# Interface chemistry of a minibinder against a Desulfomicrobium monooxygenase

The target is an antibiotic biosynthesis monooxygenase from Desulfomicrobium, possibly a single domain of the protein. Its site is mostly helical and combines acidic, small polar and hydrophobic side chains.

Target sequence: MIISLIKIYPATGHAADIIDVFQSVKVLLASVPDCLHATVSIEGDENGAIFYLEKWRSREALDDHLRSSTYMMVLEALEFSCKNPEVSFFDGVEVGGLDVVEIARSVTASFS

The starting minibinder has 83 residues: MSEALREVEELAREMLELLRKFLEENNFSPKAYQTAIDVQRYFFQALARKFPGVTKDELYAAQREFRKELRRIYEEARRRKRQ

Here is the predicted structure of the unmutated complex.
């Protein structure tokens, strides 16, 4: 599974433009089976960074996306950043859910 | 509002109506939506060249509203198909 994470620093007045572009990308990716998830979020203050996350079934599916006209929209959103956006790709496996938290807390839990 | 911006907004409204009809004729398929998004991109690139008196911020705002409305039209139609 490949995770794509983008952090954008919105130029003043352009956070809405970035969000709108990623919303359109998300709608397009909803019909792409190898895209497992796509989401955009903003940090809680008005000048907060914007994070765009994608999950891909395989590296090949990601590479096809990176070559696509849909990804040209992602690149256009990056042009609204007031400083260099941070783009990262991770290859990994989900290690668990809330059970990971429960196990860790059981090992370190005090007596109750 | 400048006269150039009014012309851009009028042309955008006309293009949006054409793309709405295109989506309808293609049963709001995901491929049709992708095509409409591509057309929108080239259309606003052409508007930027034709109307150099319109600021980049004005063009970005017009394009954002255009993409938002196109998305709303597509998503609403897809929701009706699922019902």
């Amino acid at each position: 599974m490949i995770i794509s994470l983008i952090k954008i620093y919105p130029a003043t007045g352009h956070a809405a433009d970035i969000i709108d572009v990623f919303q359109s990308v998300k709608v397009l990716l909803a019909s792409v089976p190898d895209c497992l998830h796509a989401t955009v979020s903003i940090e809680g203050d008005e000048n907060g960074a914007i994070f765009y996350l994608e999950k891909w079934r395989s590296r090949e599916a990601l590479d096809d996306h990176l070559r696509s006209s849909t990804y040209m929209m992602v690149l256009e959103a990056l042009e609204f950043s007031c400083k260099n956006p941070e783009v990262s790709f991770f290859d990994g496996v989900e290690v668990g859910g809330l059970d990971v938290v429960e196990i860790a807390r059981s090992v370190t839990a005090s007596f109750s | 509002m400048s006269e150039a911006l009014r012309e851009v907004e009028e042309l955008a409204r006309e293009m949006l109506e054409l793309l709405r009809k295109f989506l309808e004729e293609n049963n709001f398929s995901p491929k049709a939506y992708q095509t409409a998004i591509d057309v929108q991109r080239y259309f606003f690139q052409a508007l930027a060249r034709k109307f150099p008196g319109v600021t980049k911020d004005e063009l970005y705002a017009a394009q954002r509203e255009f993409r938002k409305e196109l998305r709303r039209i597509y998503e609403e139609a897809r929701r009706r198909k699922r019902q």

The binder meets the site with its second and third helices. Each candidate carries script-chosen mutations in the binder and is compared with the baseline, the best design up to that point. All structures and binding effects come from computation rather than experiment.

## Candidate 1

Gln34→Gly, Arg64→Tyr and Lys68→Tyr are made together. Gln34 contacts target Leu28 and hydrogen-bonds to Thr70. Arg64 lies against target Ala16, Asp17 and Asp20, forming a salt bridge with Asp17, while Lys68 grazes target Asp20. With these mutations introduced, predicted affinity falls sharply. No reliable binding geometry emerges; lost polar contacts are a plausible cause, but the three effects cannot be separated.

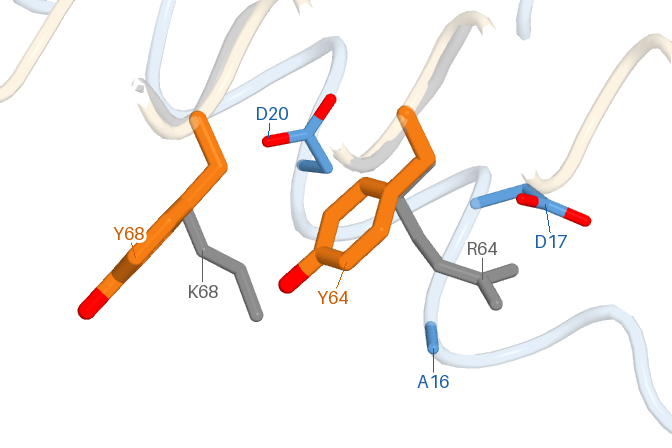
Arg64→Tyr and Lys68→Tyr overlaid on the baseline pose, with old side chains gray, new ones orange, and target Ala16, Asp17 and Asp20 blue. In every panel, a dashed line is a polar contact in that particular model; the description keeps to bonds found in a majority of the models.

## Candidate 2

Arg71→Glu replaces a residue that forms a salt bridge with target Asp20, hydrogen-bonds to its backbone and to Ser24, and rests against Gln23 and Val27. The variant's computed affinity appears lower than the baseline's. Its placement is uncertain, but glutamate cannot donate those hydrogen bonds and would probably repel the aspartate.

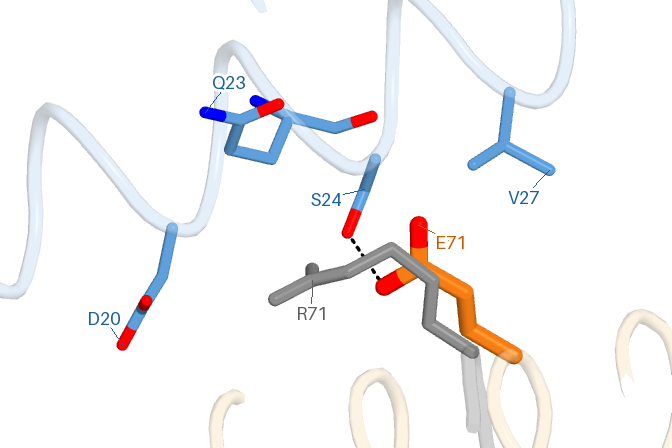
Arg71→Glu beside target Asp20, Gln23, Ser24 and Val27.

## Candidate 3

Arg67→Met alters another arginine that lies against target Asp20 and pairs with its charge. The variant shows greatly reduced predicted binding, with no dependable model of the complex. Methionine keeps a long, flexible chain but is neutral, which suggests that the salt bridge matters more than the packing.

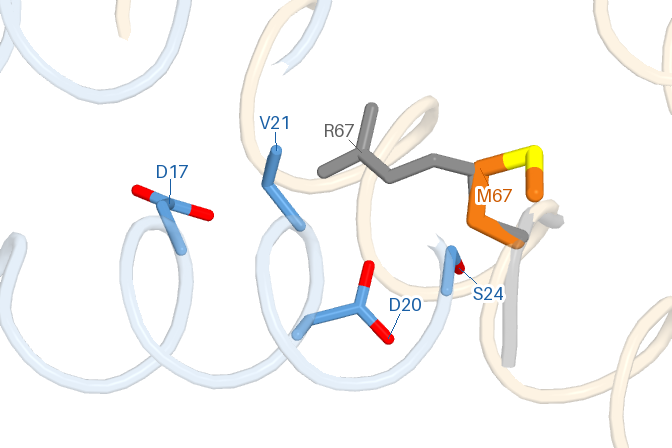
Arg67→Met overlaid on the baseline pose, near target Asp17, Asp20, Val21 and Ser24.

## Candidate 4

Arg71→Lys keeps the positive charge at the position bonded to target Asp20 and Ser24. The computed verdict is that the mutation destabilizes binding. The new contacts are unresolved. Since lysine and glutamate both fall short, charge alone seems insufficient: arginine's broad guanidinium group can probably span acceptors that lysine's single amine cannot.

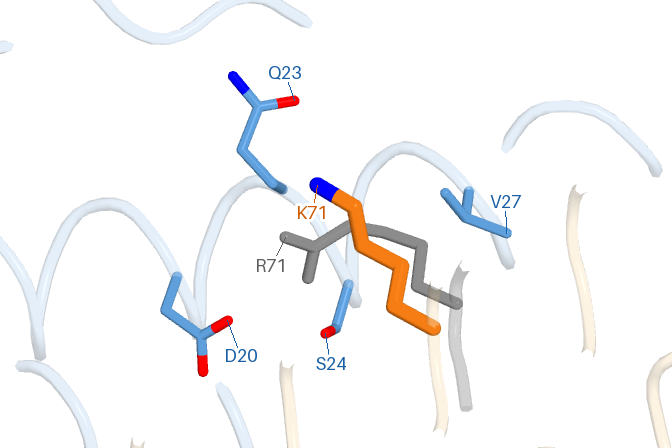
Arg71→Lys with target Asp20, Gln23, Ser24 and Val27.

## Candidate 5

Arg64→Met changes the salt-bridge partner of target Asp17, which also touches target Ala16 and Asp20. The expectation from modelling is that this weakens binding. The variant has no well-defined position on the target, but a neutral side chain would presumably leave these acidic residues less well compensated.

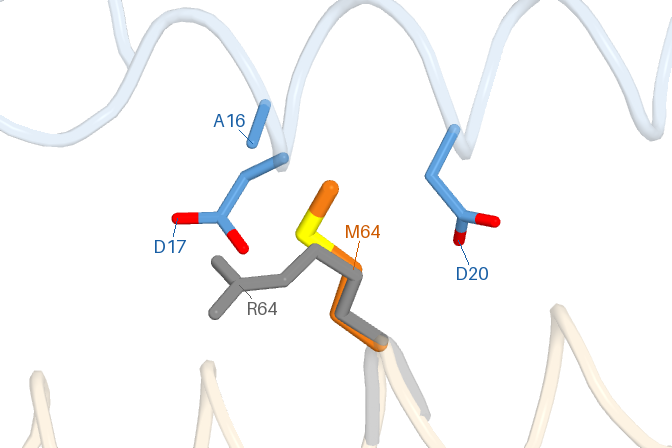
Arg64→Met superposed on the baseline pose, by target Ala16, Asp17 and Asp20.

## Candidate 6

Pro30→Arg replaces a residue of the second helix that rests on target Ser31. With arginine introduced, predicted affinity rises, and this candidate becomes the baseline. Arg30 hydrogen-bonds to target Thr70 and the backbone of Leu28, and contacts Val32. Binder Gln34 also gains packing against target Thr70 and a hydrogen bond to its backbone. The likely advantage is that a long hydrogen-bond donor can link two target helices, as proline cannot.

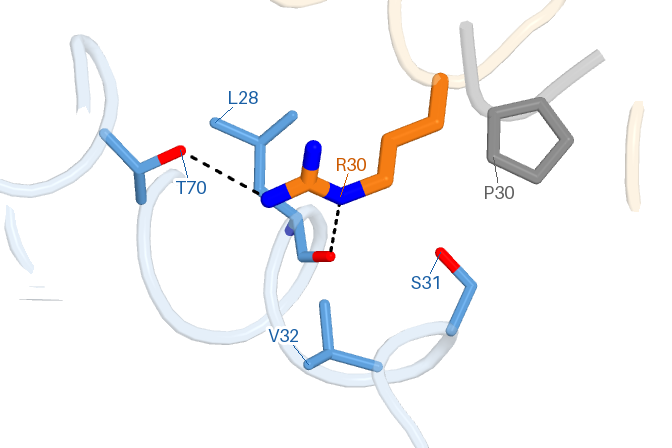
Pro30→Arg among target Leu28, Ser31, Val32 and Thr70.

## Candidate 7

This candidate combines Arg30→Ile, Tyr60→Glu and Arg64→Met. Arg30 engages target Leu28, Val32 and Thr70, Tyr60 lies against target His14 and Phe80, and Arg64 pairs with target Asp17. Computed affinity appears far lower than the baseline's, and the binder cannot be placed reliably. Arg64→Met is already unfavorable alone; losing hydrogen bonds and aromatic packing may compound it.

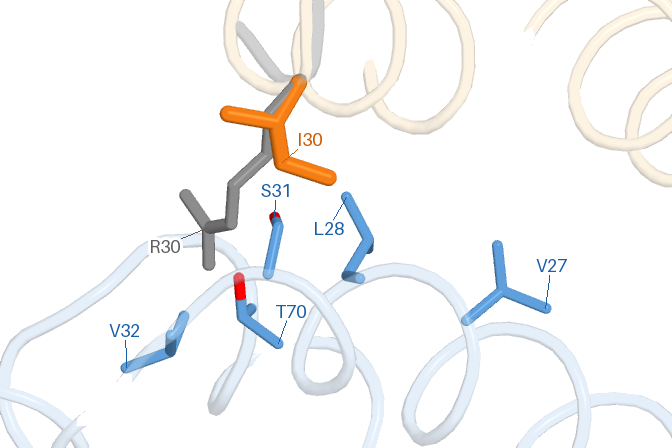
Arg30→Ile overlaid on the baseline pose, with target Val27, Leu28, Ser31, Val32 and Thr70.

## Candidate 8

Arg30→Pro accompanies Lys31→Glu and Tyr60→Arg. Arg30 bonds to target Leu28 and Thr70, Lys31 has no persistent partner, and Tyr60 contacts target His14 and Phe80. The variant shows much weaker predicted binding and no settled orientation. Restoring proline presumably surrenders the gain of candidate 6, while the share of the other mutations is unknown.

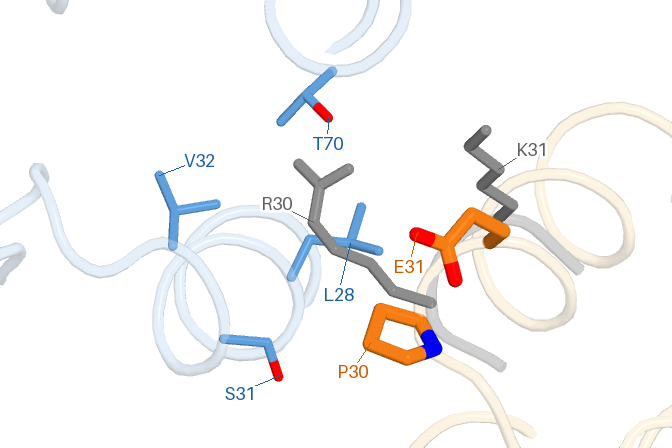
Arg30→Pro and Lys31→Glu near target Leu28, Ser31, Val32 and Thr70.

## Candidate 9

Arg67→Lys, Lys68→Ala and Arg71→Asn all lie on the third helix. Both arginines form salt bridges with target Asp20, which Lys68 only brushes, and Arg67 also touches target Val21. The set is computed to be strongly destabilizing for binding. No trustworthy geometry results, but the shorter replacements probably cannot sustain the network around that aspartate.

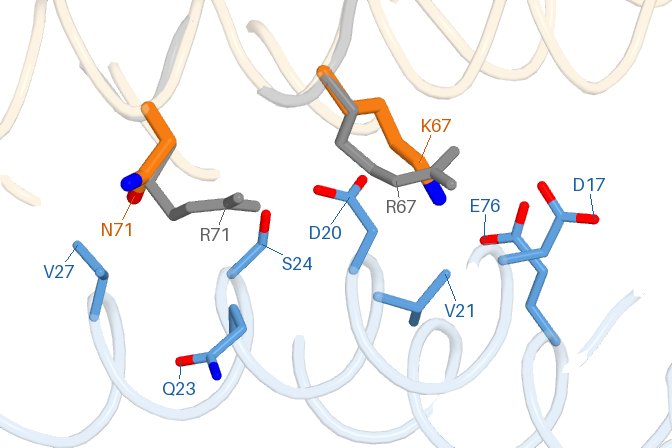
Arg71→Asn and Arg67→Lys overlaid on the baseline pose, with target residues including Asp20, Val21 and Ser24.

## Candidate 10

Glu9→Leu, Ile37→Glu and Gln63→Arg each affect a different helix. Glu9 has no stable target contact, Ile37 rests on target Met73, and Gln63 just reaches target Glu76. Together they are expected to strengthen binding, and all three enter the baseline.

Glu37 keeps the contact with target Met73 and adds a hydrogen bond to Ser24. Arg63 forms a salt bridge with target Glu76, Tyr60 gains contact with target Asp17, and Leu9 remains without a partner. The new polar pairings plausibly explain the gain, although neither is tested alone.

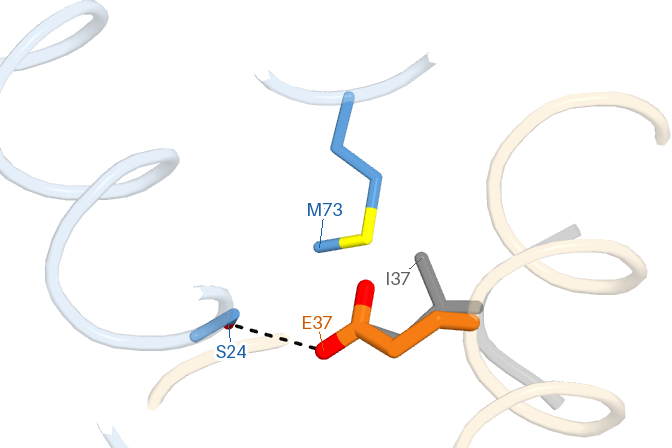
Ile37→Glu with target Ser24 and Met73.

## Candidate 11

Arg64→Pro and Arg78→Tyr replace, respectively, the partner of target Asp17 and a residue in marginal contact with target Ser31. With both introduced, predicted affinity drops steeply, leaving the complex poorly defined. Proline cannot form the salt bridge and, lacking a backbone amide hydrogen, may also distort the third helix.

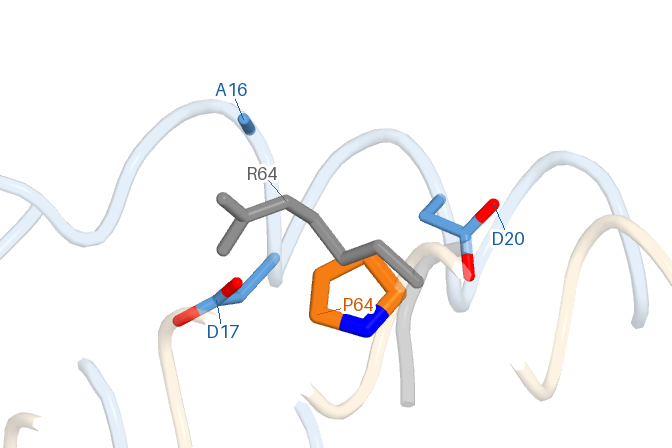
Arg64→Pro beside target Ala16, Asp17 and Asp20.

## Candidate 12

The mutations are Glu37→Arg, Tyr60→Leu and Arg71→Tyr. Glu37 and Arg71 both hydrogen-bond to target Ser24, Arg71 also pairs with target Asp20, and Tyr60 contacts target His14, Asp17 and Phe80. Modelled affinity appears far below the baseline's. The new contacts cannot be assigned, but reversing one charge and removing another could upset the bonding around the serine.

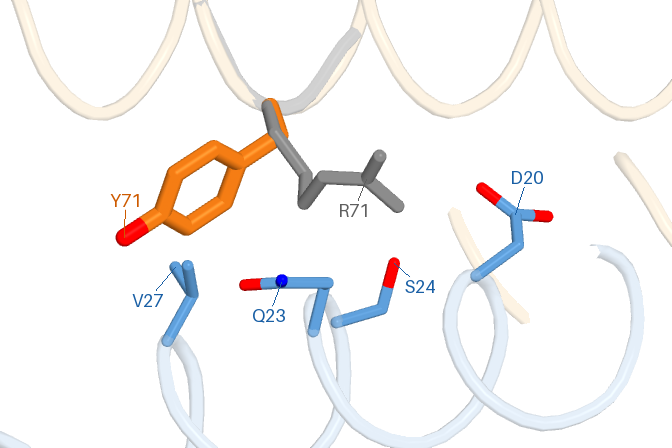
Arg71→Tyr superposed on the baseline pose, with target Asp20, Gln23, Ser24 and Val27.

## Candidate 13

Tyr33→Phe, Glu37→Phe and Glu75→Arg come together. Tyr33 lies on target Val27 and Leu28, Glu37 meets target Ser24 and Met73, and Glu75 touches target Val27. The variant shows sharply reduced predicted binding, without a credible docked arrangement. Phe37 cannot keep the hydrogen bond and may crowd the interface, though either other mutation could contribute.

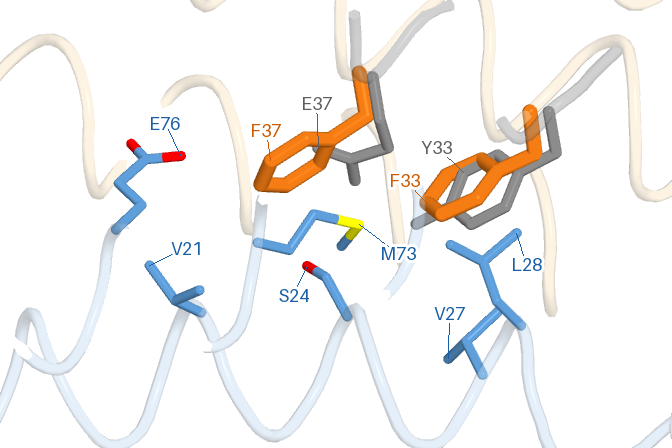
Glu37→Phe and Tyr33→Phe among target Val21, Ser24, Val27, Leu28, Met73 and Glu76.

## Candidate 14

This candidate carries Gln34→Phe, Tyr60→Asn and Glu75→Trp. Gln34 hydrogen-bonds to target Thr70 and touches Leu28 and Ser69; Tyr60 contacts target His14, Asp17 and Phe80; Glu75 meets target Val27. The computed verdict is a large destabilization of binding. With the geometry undetermined, lost hydrogen bonds, lost ring packing and added bulk all remain possible causes.

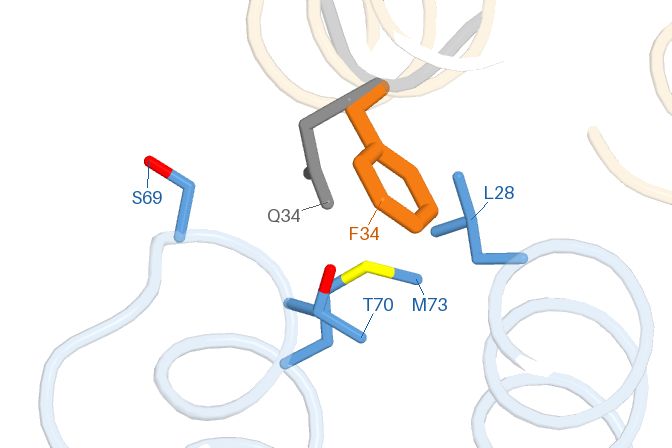
Gln34→Phe overlaid on the baseline pose, near target Leu28, Ser69, Thr70 and Met73.

## Candidate 15

Arg64→Tyr is now made alone, at the position facing target Ala16, Asp17 and Asp20. It is expected to weaken binding greatly, and no convincing complex is obtained. Like methionine and proline, tyrosine offers no positive charge to target Asp17, which points to the salt bridge; its rigid ring may also fit poorly.

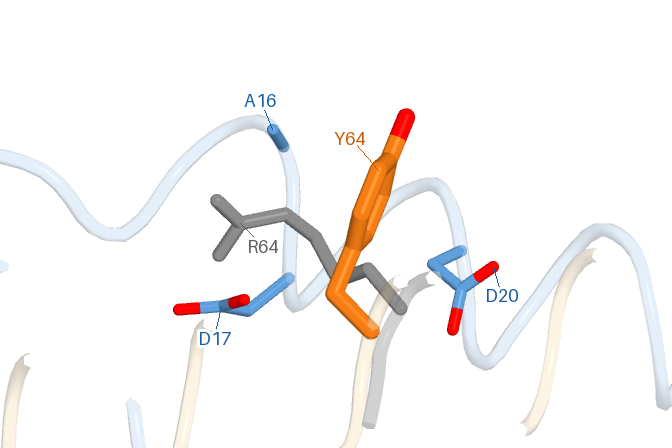
Arg64→Tyr with target Ala16, Asp17 and Asp20.

## Candidate 16

Arg41→Met is paired with Arg71→Lys. Arg41, initially salt-bridged to target Glu76, now only skims that residue and Met72, whereas Arg71 retains its bonds to target Asp20 and Ser24. With the pair introduced, predicted affinity falls a long way, and the interface is unresolved. The lysine probably contributes, given candidate 4, but a role for Arg41 cannot be excluded.

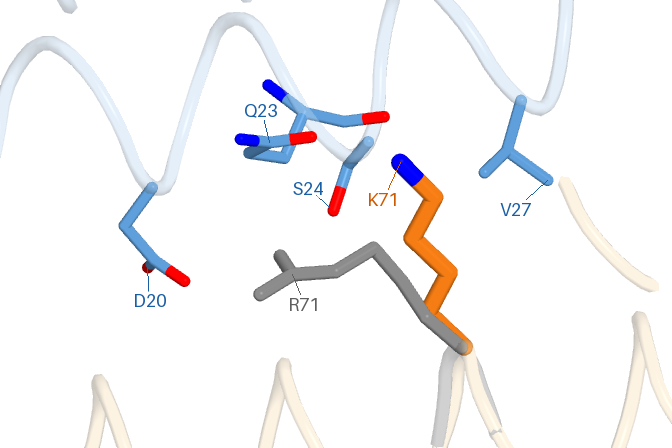
Arg71→Lys superposed on the baseline pose, beside target Asp20, Gln23, Ser24 and Val27.

## Candidate 17

Tyr60→Ile and Arg71→Thr replace the ring against target His14, Asp17 and Phe80 and the arginine bonded to target Asp20 and Ser24. Computed affinity appears much lower than the baseline's, with no clear binding mode. Both replacements are short and β-branched, so they may fail to reach these partners and suit the helix less well.

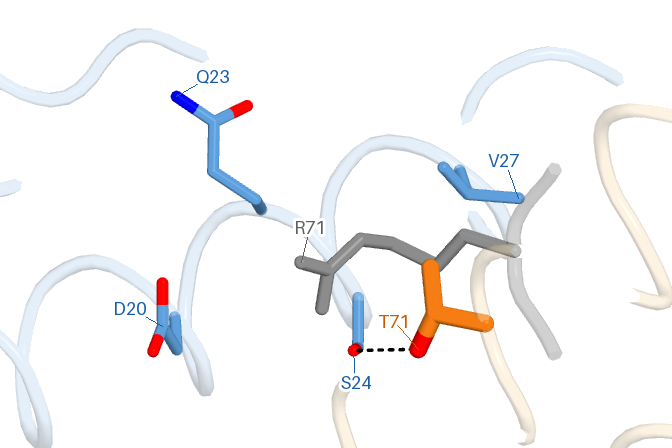
Arg71→Thr near target Asp20, Gln23, Ser24 and Val27.

## Candidate 18

Lys50→Leu changes a second-helix residue with no lasting target contact, and Glu75→Gln a third-helix residue lying on target Val27. The variant shows improved predicted binding, and both mutations are carried forward. Gln75 still touches target Val27 and Leu50 gains no partner, so the contacts do not explain the result. A neutral amide might be easier to accommodate against valine, but its effect is not isolated.

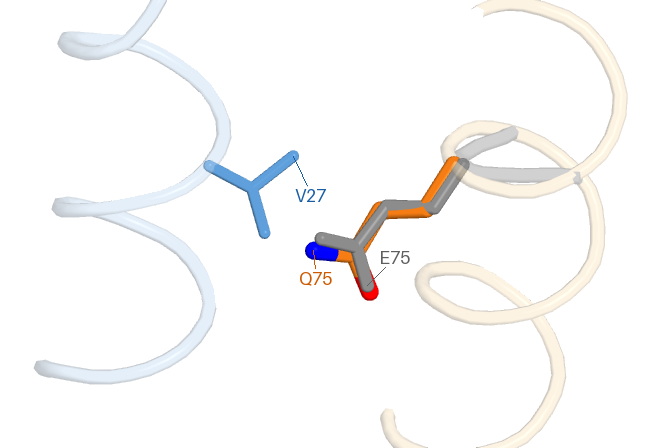
Glu75→Gln beside target Val27.

## Candidate 19

Arg20→Lys alters a residue of the binder's first helix that makes no sustained contact with the target. The mutation is computed to be roughly neutral for binding, and the baseline keeps its arginine. Lysine likewise finds no partner, and preserving the charge outside the interface presumably disturbs little.

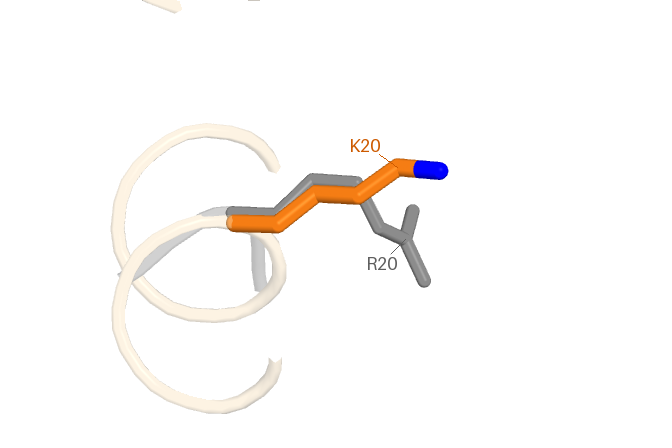
Arg20→Lys on the binder, with no target residue near enough to draw.

## The resulting design

The best design is candidate 18: MSEALREVLELAREMLELLRKFLEENNFSRKAYQTAEDVQRYFFQALARLFPGVTKDELYAARREFRKELRRIYQEARRRKRQ

It carries Glu9→Leu, Pro30→Arg, Ile37→Glu, Lys50→Leu, Gln63→Arg and Glu75→Gln. Its predicted binding is far better than that of the starting design, and its interface is modelled with confidence.

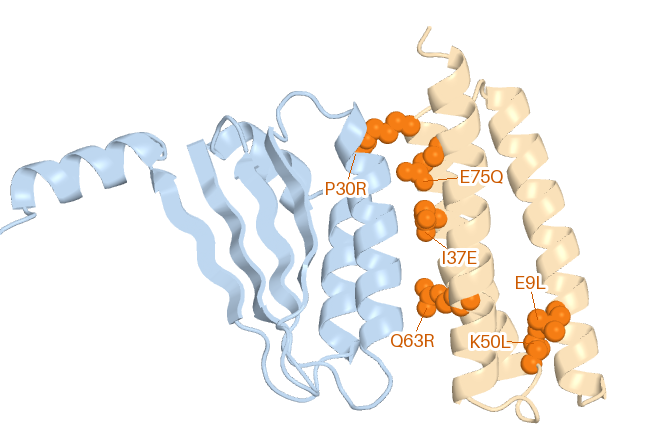
The final complex, with the target pale blue, the binder pale orange and side chains that differ from the start as orange spheres.

## What the target favors in a binder

The predictions favor arginines along the third helix, facing the target's acids: Arg64 for target Asp17, and Arg67 and Arg71 for target Asp20. Single mutations support each, and at position 71 even lysine is inadequate. On the second helix, Arg30 is the one individually demonstrated gain, donating hydrogen bonds to target Leu28 and Thr70.

Other preferences rest on modelled contacts and combined mutations. They suggest Arg63 opposite target Glu76, an amide at position 34 for target Thr70, and a glutamate at 37 that reaches target Ser24 while covering Met73. Aromatic rings supply packing, with Tyr60 against target His14 and Phe80, and Tyr33 and Tyr74 joining the neutral Gln75 around target Val27.

The predictions argue against neutralizing, reversing or shortening the arginines that face target Asp17 and Asp20. More tentatively, they disfavor proline within the third helix, replacement of Tyr60, and bulky substitutions at binder positions 34, 37 and 75.